Biochemist: Which surface of the target, a DUF4258 domain-containing protein from Chloroflexota, does this minibinder cover?
Target: MGKVISFDESGKFDIYTLRTDVASGKRPLRVTSHAQVEAFKDGLLLADLHYVFEYGEVIEVYPDDQRGLLYSMLPEHNLPAHIVVEDTPREGIIVTAYIPDKGQWTANVRRKGSKGKKR
Starting binder: MARRRREEEALELEIDPEALMAFILAVQAFISGRASSRSAIEYRRELREAQRKYKKDFDRLFDFYEDNGFEDMEEKAEFLRRLLRR

Backbone model:
């Protein structure tokens, strides 16, 4: 469905190392105030954000910011969720979270183009 | 540092008591990482209904939190619980 483009395979955003470090306690996982408010407004629970972090698929990578966009279906909600995670030497950070809008996403994983882009 | 100012501003908020209780309960569910003993689908439905019914109240609460630099949802909930006991 959604593809993780070459950036994931290049190792520029290594979710597996981050998950390992968080699970072992080498790095904490922090959720920003902004991410908490966004998740709350969408009816996501804090545990849902951790679920997407642990089990989600990386669907986009933003190497300039050391961030990745993760996606998972949430089995208890039967709804999709997205989180953006920042990978830093000292911590993992969930910087935003939301339920993907169908106006902006196909199949919850493929970002729709905006009008006005080159054809 | 900003505790007394936060309390003064909170006392000036005109929030429907039912909306305030719904907000606090939802924040508690959010922080615990679990909906109540019922399903997460039911929790989300109830929260969305409250947000629609009490839109102005929820907007005021979020504006208040943004203006006063609360760090996370737990801090928000504890502050409001203390105010309700007055």
């Amino acid at each position: 469905m959604g593809k993780v483009i070459s950036f994931d395979e290049s190792g520029k955003f290594d979710i597996y190392t981050l998950r390992t470090d968080v699970a072992s306690g080498k790095r904490p996982l922090r959720v920003t105030s902004h991410a908490q408010v966004e998740a709350f407004k969408d009816g996501l629970l804090l545990a849902d954000l951790h679920y997407v972090f642990e089990y989600g698929e990386v669907i986009e990578v933003y190497p300039d910011d050391q961030r990745g966009l993760l996606y998972s279906m949430l089995p208890e909600h039967n709804l999709p969720a997205h989180i953006v995670v920042e990978d830093t030497p000292r911590e993992g950070i969930i910087v935003t979270a939301y339920i993907p809008d169908k106006g902006q996403w196909t199949a919850n994983v493929r970002r729709k183009g905006s009008k006005g882009k080159k054809r | 540092m900003a505790r007394r100012r936060r309390e003064e501003e909170a006392l000036e908020l005109e929030i429907d008591p039912e909306a305030l209780m719904a907000f606090i309960l939802a924040v508690q569910a959010f922080i615990s990482g679990r909906a109540s003993s019922r399903s997460a689908i039911e929790y989300r439905r109830e929260l969305r209904e409250a947000q629609r019914k009490y839109k102005k109240d929820f907007d005021r609460l979020f504006d208040f939190y943004e203006d006063n630099g609360f760090e996370d949802m737990e801090e928000k909930a504890e502050f409001l619980r203390r105010l309700l006991r007055r």

Structural biologist: Mainly the target helix bearing Gln36, Val37, Phe40 and Lys41, and the following stretch from Gly43 to Leu46. Binder Phe23, Ala26, Val27, Phe30, Leu47, Phe58, Phe62 and Met73 surround target Phe40. All structures and binding effects here are computed, not measured.

Biochemist: Take Tyr43Phe + Met73Leu. Binder Tyr43 lies against target Gly43 and Leu45, while Met73 meets target Gln36 and Phe40. How would you categorise it?

Structural biologist: Predicted to reduce affinity. Phe43 has no stable contact, and Leu73 keeps target Phe40 but loses the backbone hydrogen bond to Gln36. Either loss could matter.

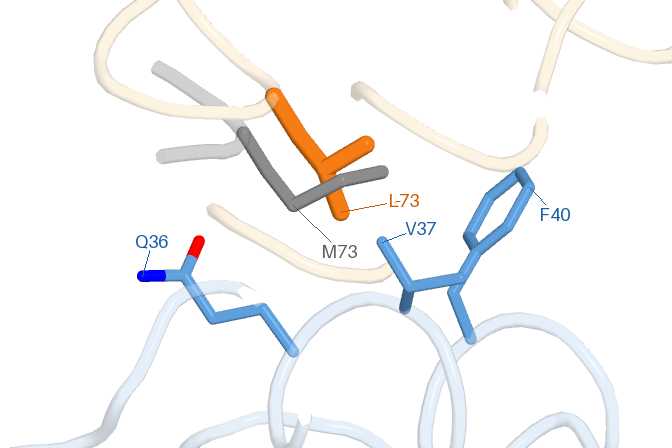
Met73Leu beside target Gln36, Val37 and Phe40, with the old side chain gray, the new one orange and target residues blue. These views use one predicted model apiece and draw its polar contacts as dashes; only those that persist from model to model count as bonds in the text.

Biochemist: In Ala29Phe + Gly33Trp + Gln51Trp + Met73Phe, the first two positions graze target Leu45, Gln51 hydrogen-bonds to the target's Lys41 backbone, and Met73 meets its Gln36 and Phe40. Is that harmful?

Structural biologist: Yes, likely very harmful. No reliable binding arrangement emerges. So many new aromatic rings may crowd the interface.

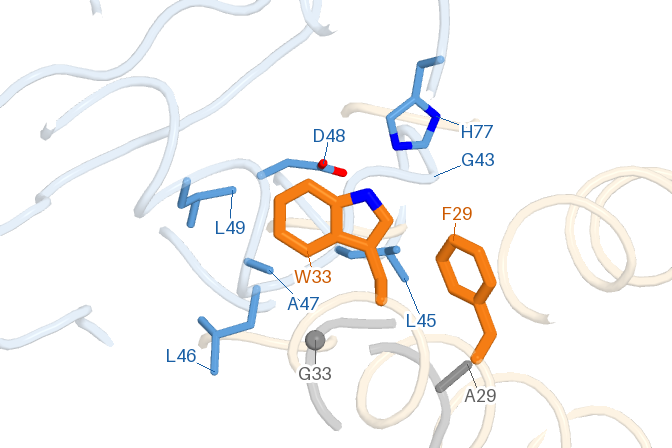
Gly33Trp and Ala29Phe, laid onto the earlier pose, near target Leu45, Ala47 and His77.

Biochemist: How would binding shift with Ala40Leu + Gln51Lys? Binder Ala40 touches target His77, and Gln51 bonds to the target backbone.

Structural biologist: It would likely weaken greatly, and the binder's placement becomes uncertain. Leucine may be too bulky, or the new lysine may be repelled by target Lys41.

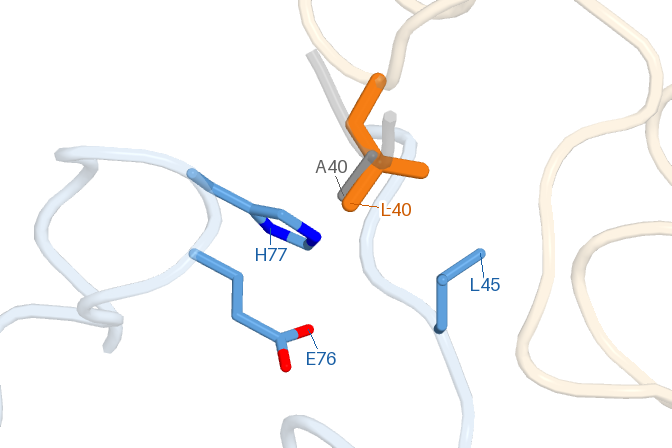
Ala40Leu near target Leu45, Glu76 and His77.

Biochemist: Does Tyr43Phe + Asp72Thr qualify as an improvement? Binder Tyr43 covers target Gly43 and Leu45, and Asp72 brushes target Gln36.

Structural biologist: It doesn't; predicted binding goes down. Both positions keep their contacts, so these don't explain it. Both mutants carrying Tyr43Phe fare worse, hinting that the hydroxyl is useful.

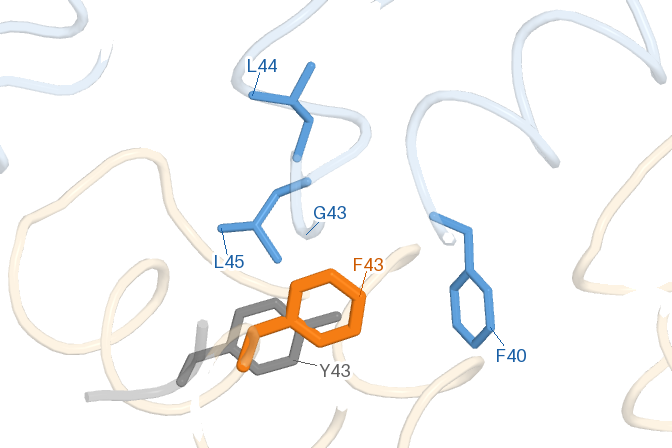
Tyr43Phe beside target Gly43, Leu44 and Leu45.

Biochemist: Rate Tyr65Phe + Met73Leu. Binder Tyr65 has no lasting target contact, and Met73 lies against target Gln36 and Phe40.

Structural biologist: It helps predicted binding and becomes the best design so far. Leu73 touches target Gln36, Val37 and Phe40, and binder Arg44 gains a salt bridge to target Asp48. Branched leucine may suit that patch, but it also appeared in a losing mutant, so Phe65 could contribute despite staying off the target.

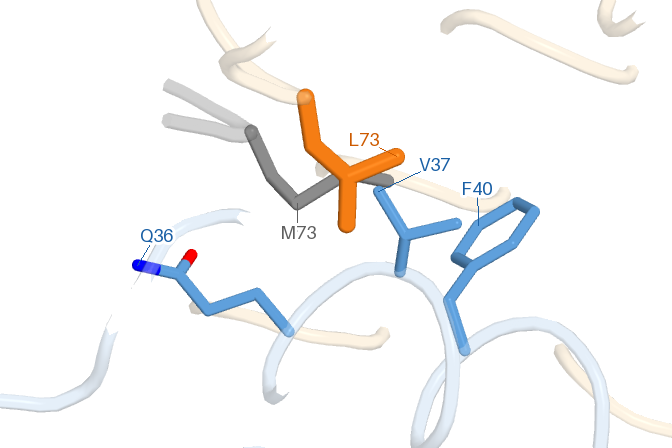
Met73Leu beside target Gln36, Val37 and Phe40.

Biochemist: Would Ala29Met + Ala35Ser + Leu47Asn + Asp72Asn bind any differently? Binder Ala29 skims target Leu45, Ala35 makes no firm contact, Leu47 touches target Phe40 and Gly43, and Asp72 hydrogen-bonds to target Ser33.

Structural biologist: Yes, more strongly in the prediction, so all four carry forward. Ser35 hydrogen-bonds to target Asp48, Asn47 to the target's Phe40 backbone, and binder Tyr43 to its Leu44 backbone. Met29 and Asn72 touch only lightly. Pairing polar groups around the hydrophobic patch plausibly helps, though no change is isolated.

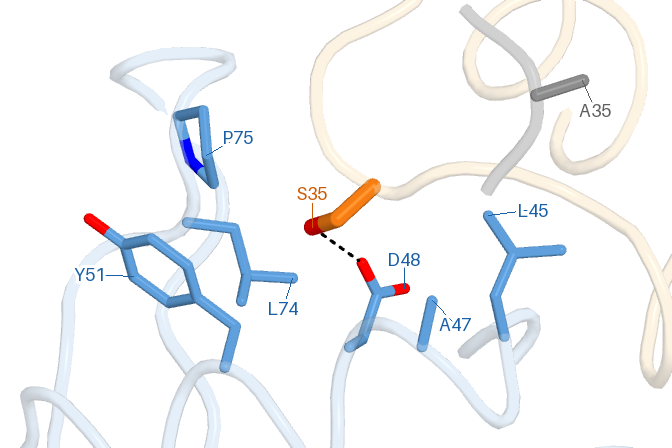
Ala35Ser, with the old binder laid onto the new pose, near target Ala47, Asp48 and Pro75.

Biochemist: Where does Phe30Asp + Asn72Gln fall? Binder Phe30 nestles among target Gln36, Ala39, Phe40, Leu44, Leu45 and Leu46, bonding backbone to backbone with Leu46. Asn72 skirts target Ser33 and Gln36.

Structural biologist: Strongly affinity-reducing, by prediction, with no dependable docking. Putting a carboxylate into that greasy pocket is the likely cause.

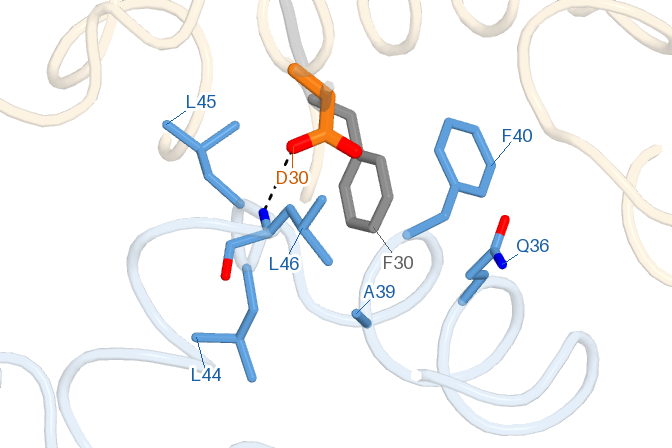
Phe30Asp among target Ala39, Phe40, Leu44 and Leu46.

Biochemist: Might Ile41Ser + Gln51Asp harm binding? Binder Ile41 grazes target Glu76, and Gln51 hydrogen-bonds to the backbone of target Phe40 and Lys41.

Structural biologist: Yes, probably severely. Ser41 brushes target His77. Asp51 forms a salt bridge with target Lys41, but the backbone bonds vanish, as does binder Ser35's hold on target Asp48. Unlike glutamine, aspartate cannot donate hydrogen bonds to carbonyls, which may outweigh the charge pairing.

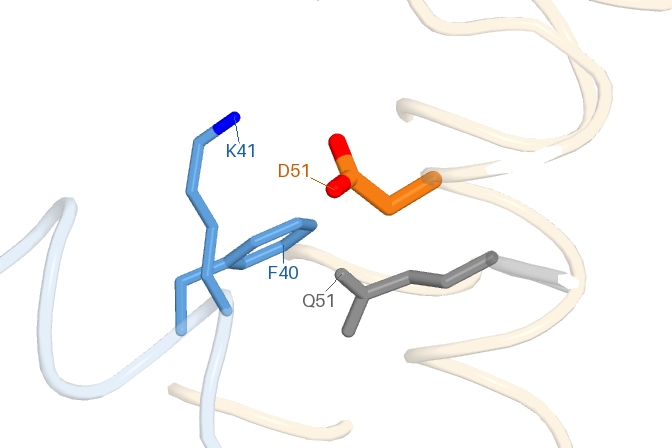
Gln51Asp beside target Phe40 and Lys41.

Biochemist: What happens with Ser35His + Asn47Asp? Binder Ser35 bonds to target Asp48, and Asn47 to the target's Phe40 backbone.

Structural biologist: Binding would likely weaken sharply. His35 reaches target Tyr51 and His77 but abandons Asp48, while Asp47 merely grazes target Gly43. Binder Tyr43 also loses its hydrogen bond. The original donors seem better matched to these acceptors.

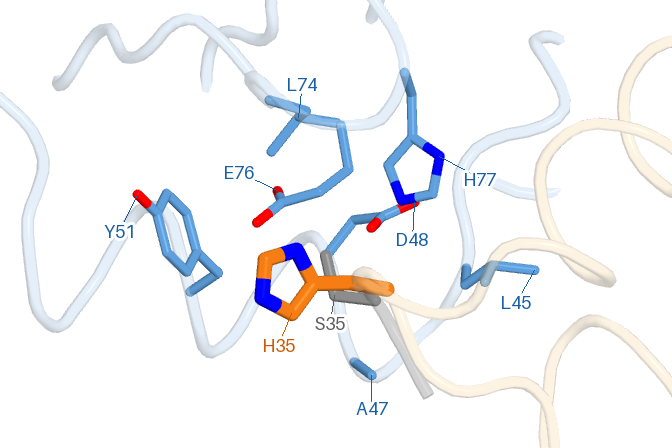
Ser35His near target Ala47, Asp48, Tyr51 and His77.

Biochemist: Would Ser36Gly + Lys76Ser merit a place on a tight budget? Binder Ser36 rests against target Pro75, and Lys76 brushes target Ser33 and Val37.

Structural biologist: It would; predicted binding rises, making this the best design so far. Gly36 makes a backbone hydrogen bond to target Glu76, binder Ser35 now touches target Pro75, and Ser76 has no lasting contact. Glycine's flexibility may let the loop settle, although removing the lysine could also contribute.

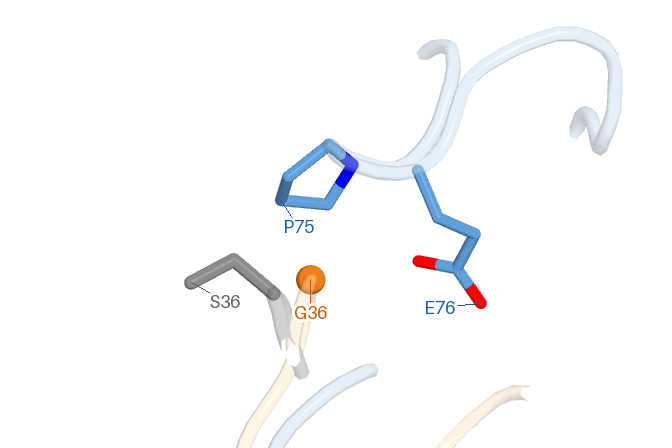
Ser36Gly beside target Pro75 and Glu76.

Biochemist: Rate Ile41Leu + Tyr43Leu + Arg44Gln + Phe62His. Binder Ile41 skims target Glu76, Tyr43 covers target Gly43 to Leu45, Arg44 pairs with target Asp48 and Glu76, and Phe62 touches target Val37, Phe40 and Lys41.

Structural biologist: It hurts badly in the prediction. Leu41 and Gln44 reach target His77, but Leu43 hardly touches the target and His62 loses target Val37. Gln44 still hydrogen-bonds to target Asp48, yet cannot form salt bridges. Lost charge pairing and thinner packing probably add up.

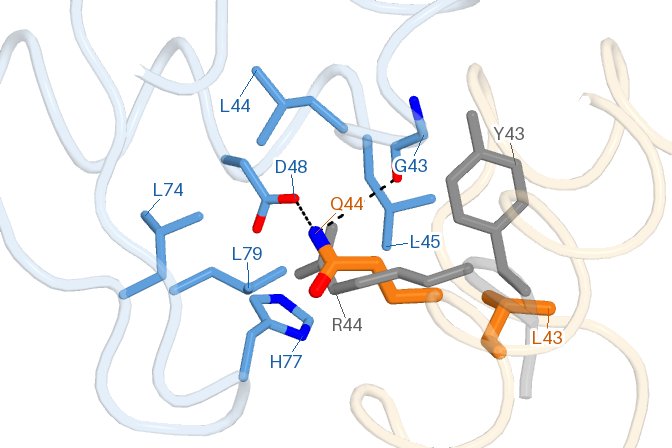
Arg44Gln and Tyr43Leu near target Gly43, Leu45, Asp48 and His77.

Biochemist: Would Ala26Pro + Phe30Met + Arg44Tyr + Gln51Ser make a difference? Binder Ala26 touches target Phe40, Phe30 fills the pocket, Arg44 makes its salt bridges, and Gln51 bonds to the target backbone.

Structural biologist: Yes, it is expected to bind more weakly. Pro26 keeps its contact, but Met30 misses target Ala39, Leu44 and Leu45. Tyr44 trades salt bridges for packing, and Ser51 holds target Lys41 without Phe40. Methionine seems an incomplete substitute for the ring, though the other changes may share the cost.

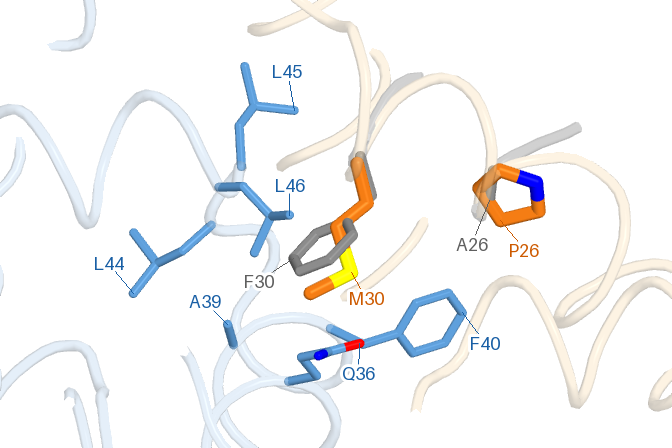
Phe30Met and Ala26Pro near target Gln36, Phe40 and Leu46.

Biochemist: How do you class Phe30Arg + Glu71Ala? Binder Phe30 occupies the pocket, and Glu71 just reaches target Ser33.

Structural biologist: As a large predicted loss of affinity. Arg30 hydrogen-bonds to target Gln36 and keeps the backbone bond to Leu46, while Ala71's backbone bonds to target Ser33. The pocket packing disappears, however, and hydrogen bonds apparently cannot replace it.

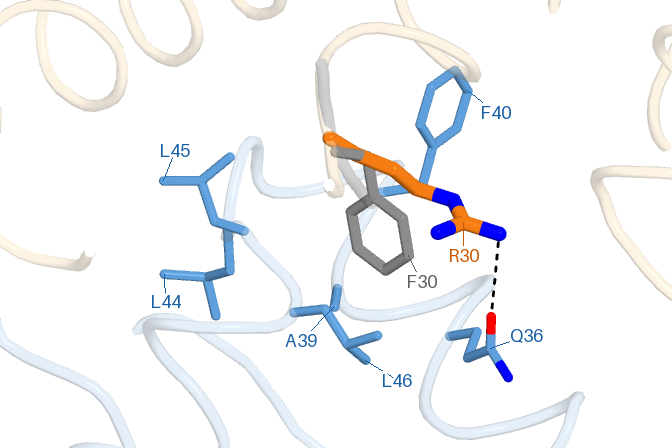
Phe30Arg among target Gln36, Ala39, Phe40 and Leu46.

Biochemist: Is Phe23His + Gly33Ser harmful? Binder Phe23 now has no consistent target contact, and Gly33 brushes target Leu45 and Ala47.

Structural biologist: No, likely neutral, so neither change is kept. His23 stays off the target, and Ser33 settles against target Leu45. These peripheral positions seem to tolerate such swaps.

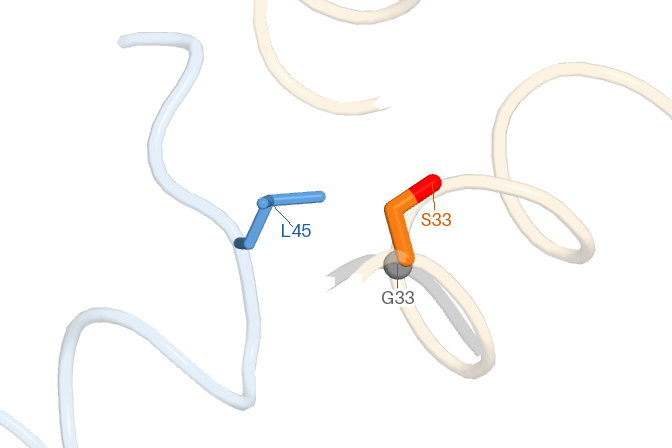
Gly33Ser beside target Leu45.

Biochemist: Which way would Ala26Pro + Ile41Val + Phe70Leu + Glu71His move binding? Binder Ala26 meets target Phe40, Ile41 grazes target Glu76, and the other two graze target Ser33.

Structural biologist: It would likely weaken. Pro26 and Val41 make much the same contacts, Leu70 drifts away, and His71's backbone bonds to target Ser33. Binder Gln51 and Phe58 stop packing against target Phe40, although Phe23 returns to it. Proline may distort its helix, but it is never tried alone.

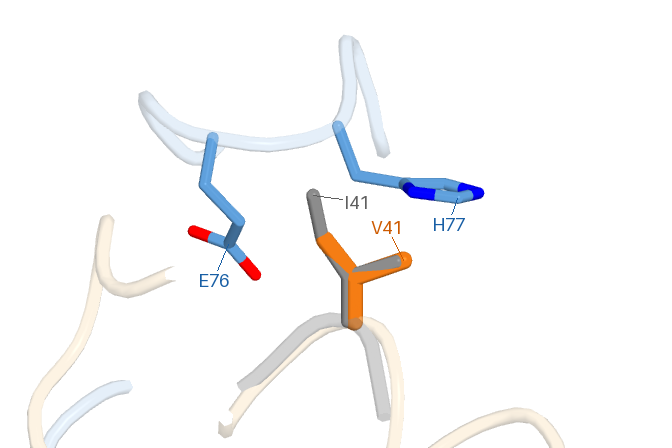
Ile41Val near target Glu76 and His77.

Biochemist: Does Phe30Trp + Gly36Tyr + Arg44Glu + Phe70Thr earn a place? Binder Phe30 sits in the pocket, Gly36 bonds to target Glu76, Arg44 pairs with target Asp48 and Glu76, and Phe70 skims target Ser33.

Structural biologist: It doesn't; computed binding drops steeply and the binder shifts. Trp30 retains much of the pocket and Thr70 still skims target Ser33, but Tyr36 and Glu44 lose contact. The target's acidic pair probably repels glutamate, so tryptophan's own effect is unclear.

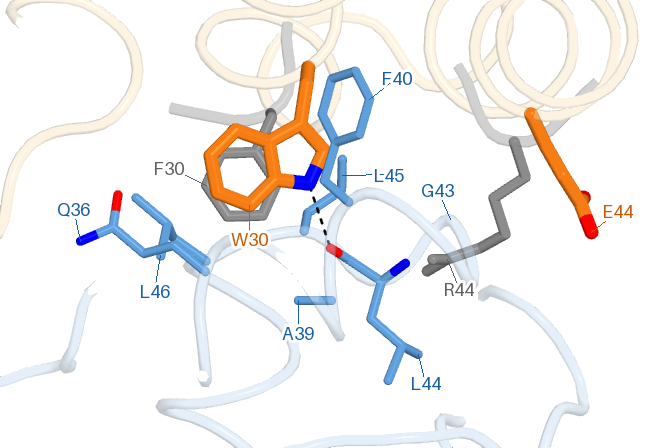
Phe30Trp and Arg44Glu near target Phe40, Gly43, Leu44 and Leu46.

Biochemist: Your rating for Asn72Gln + Leu73Asp? Binder Asn72 brushes target Ser33 and Gln36, while Leu73 touches target Gln36 and Phe40, with a backbone bond to Gln36.

Structural biologist: It hurts predicted binding. Gln72 gains a hydrogen bond to target Gln36, but Asp73 leaves the interface. A short, charged side chain is presumably a poor neighbour for target Phe40.

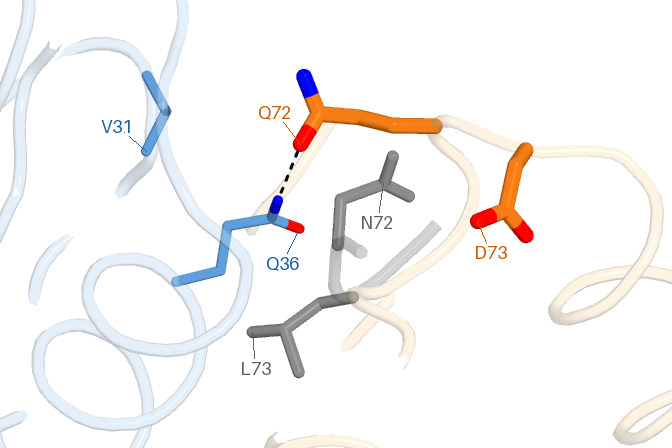
Leu73Asp and Asn72Gln, with the old binder laid onto the new pose, near target Val31 and Gln36.

Biochemist: Would Phe30Leu + Tyr43Leu + Arg44His + Leu73Phe bind differently? Those binder positions hold, respectively, the target's pocket, its Gly43 loop, its acidic pair, and its Gln36 and Phe40.

Structural biologist: Yes, far more weakly by prediction, with no trustworthy placement. Several anchors change together, so blame is unclear, but hydrophobicity without matching shape seems insufficient.

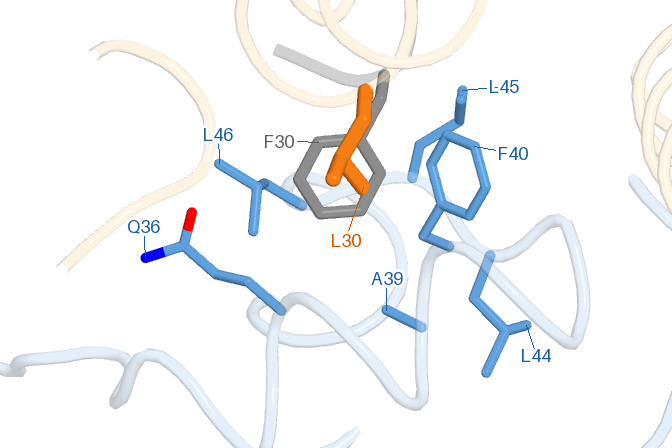
Phe30Leu among target Ala39, Phe40, Leu44 and Leu46.

Biochemist: How would you categorise Ala26Met + Val27Tyr + Ile41His + Leu73Phe? Binder Ala26, Val27 and Leu73 all touch target Phe40, and Ile41 grazes target Glu76.

Structural biologist: Affinity-reducing, as modelled. Met26 and Tyr27 keep target Phe40, and Tyr27 bonds to target Gln36, but Phe73 exchanges Phe40 for target Leu46 and His41 loses contact. The binder moves, and its Ser35 and Tyr43 lose hydrogen bonds. Extra bulk around target Phe40 probably displaces it.

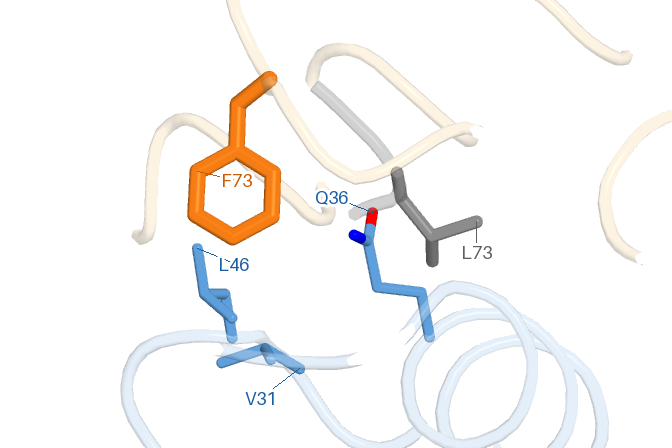
Leu73Phe, with the old binder laid onto the new pose, near target Val31, Gln36 and Leu46.

Biochemist: Which design is best overall?

Structural biologist: The one carrying Ala29Met + Ala35Ser + Ser36Gly + Leu47Asn + Tyr65Phe + Asp72Asn + Met73Leu + Lys76Ser. It is predicted to bind far better than the start, with a confidently modelled interface.
Final binder: MARRRREEEALELEIDPEALMAFILAVQMFISGRSGSRSAIEYRRENREAQRKYKKDFDRLFDFFEDNGFENLEESAEFLRRLLRR

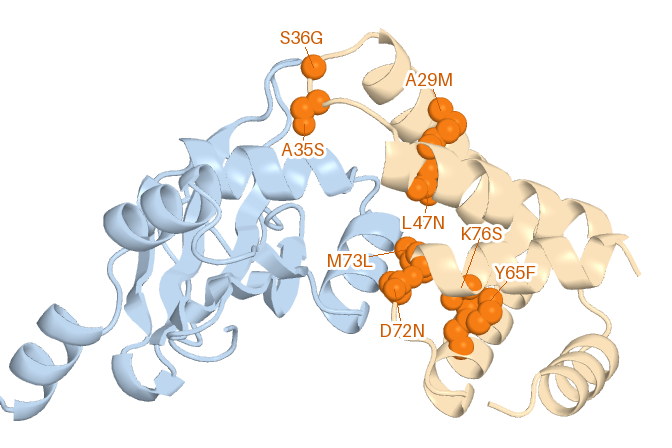
The final complex, with the target pale blue, the binder pale orange and side chains differing from the start as orange spheres.

Biochemist: So what does this target want from a binder?

Structural biologist: The predictions favor a snug hydrophobic enclosure for target Phe40: binder Phe30 in the adjoining pocket, small Ala26 and Val27, aromatic Phe58 and Phe62, and Leu73. Around it they favor hydrogen-bond donors, with binder Tyr43, Asn47 and Gln51 addressing the target backbone and Ser35 meeting target Asp48. Binder Arg44 supplies positive charge for target Asp48 and Glu76, and flexible Gly36 brings its backbone to that same glutamate.

They disfavor charge at binder positions 30 and 73, acids at 44, 47 and 51, removing Tyr43's hydroxyl, and extra bulk around target Phe40. Because the changes came in groups, each preference is an inference.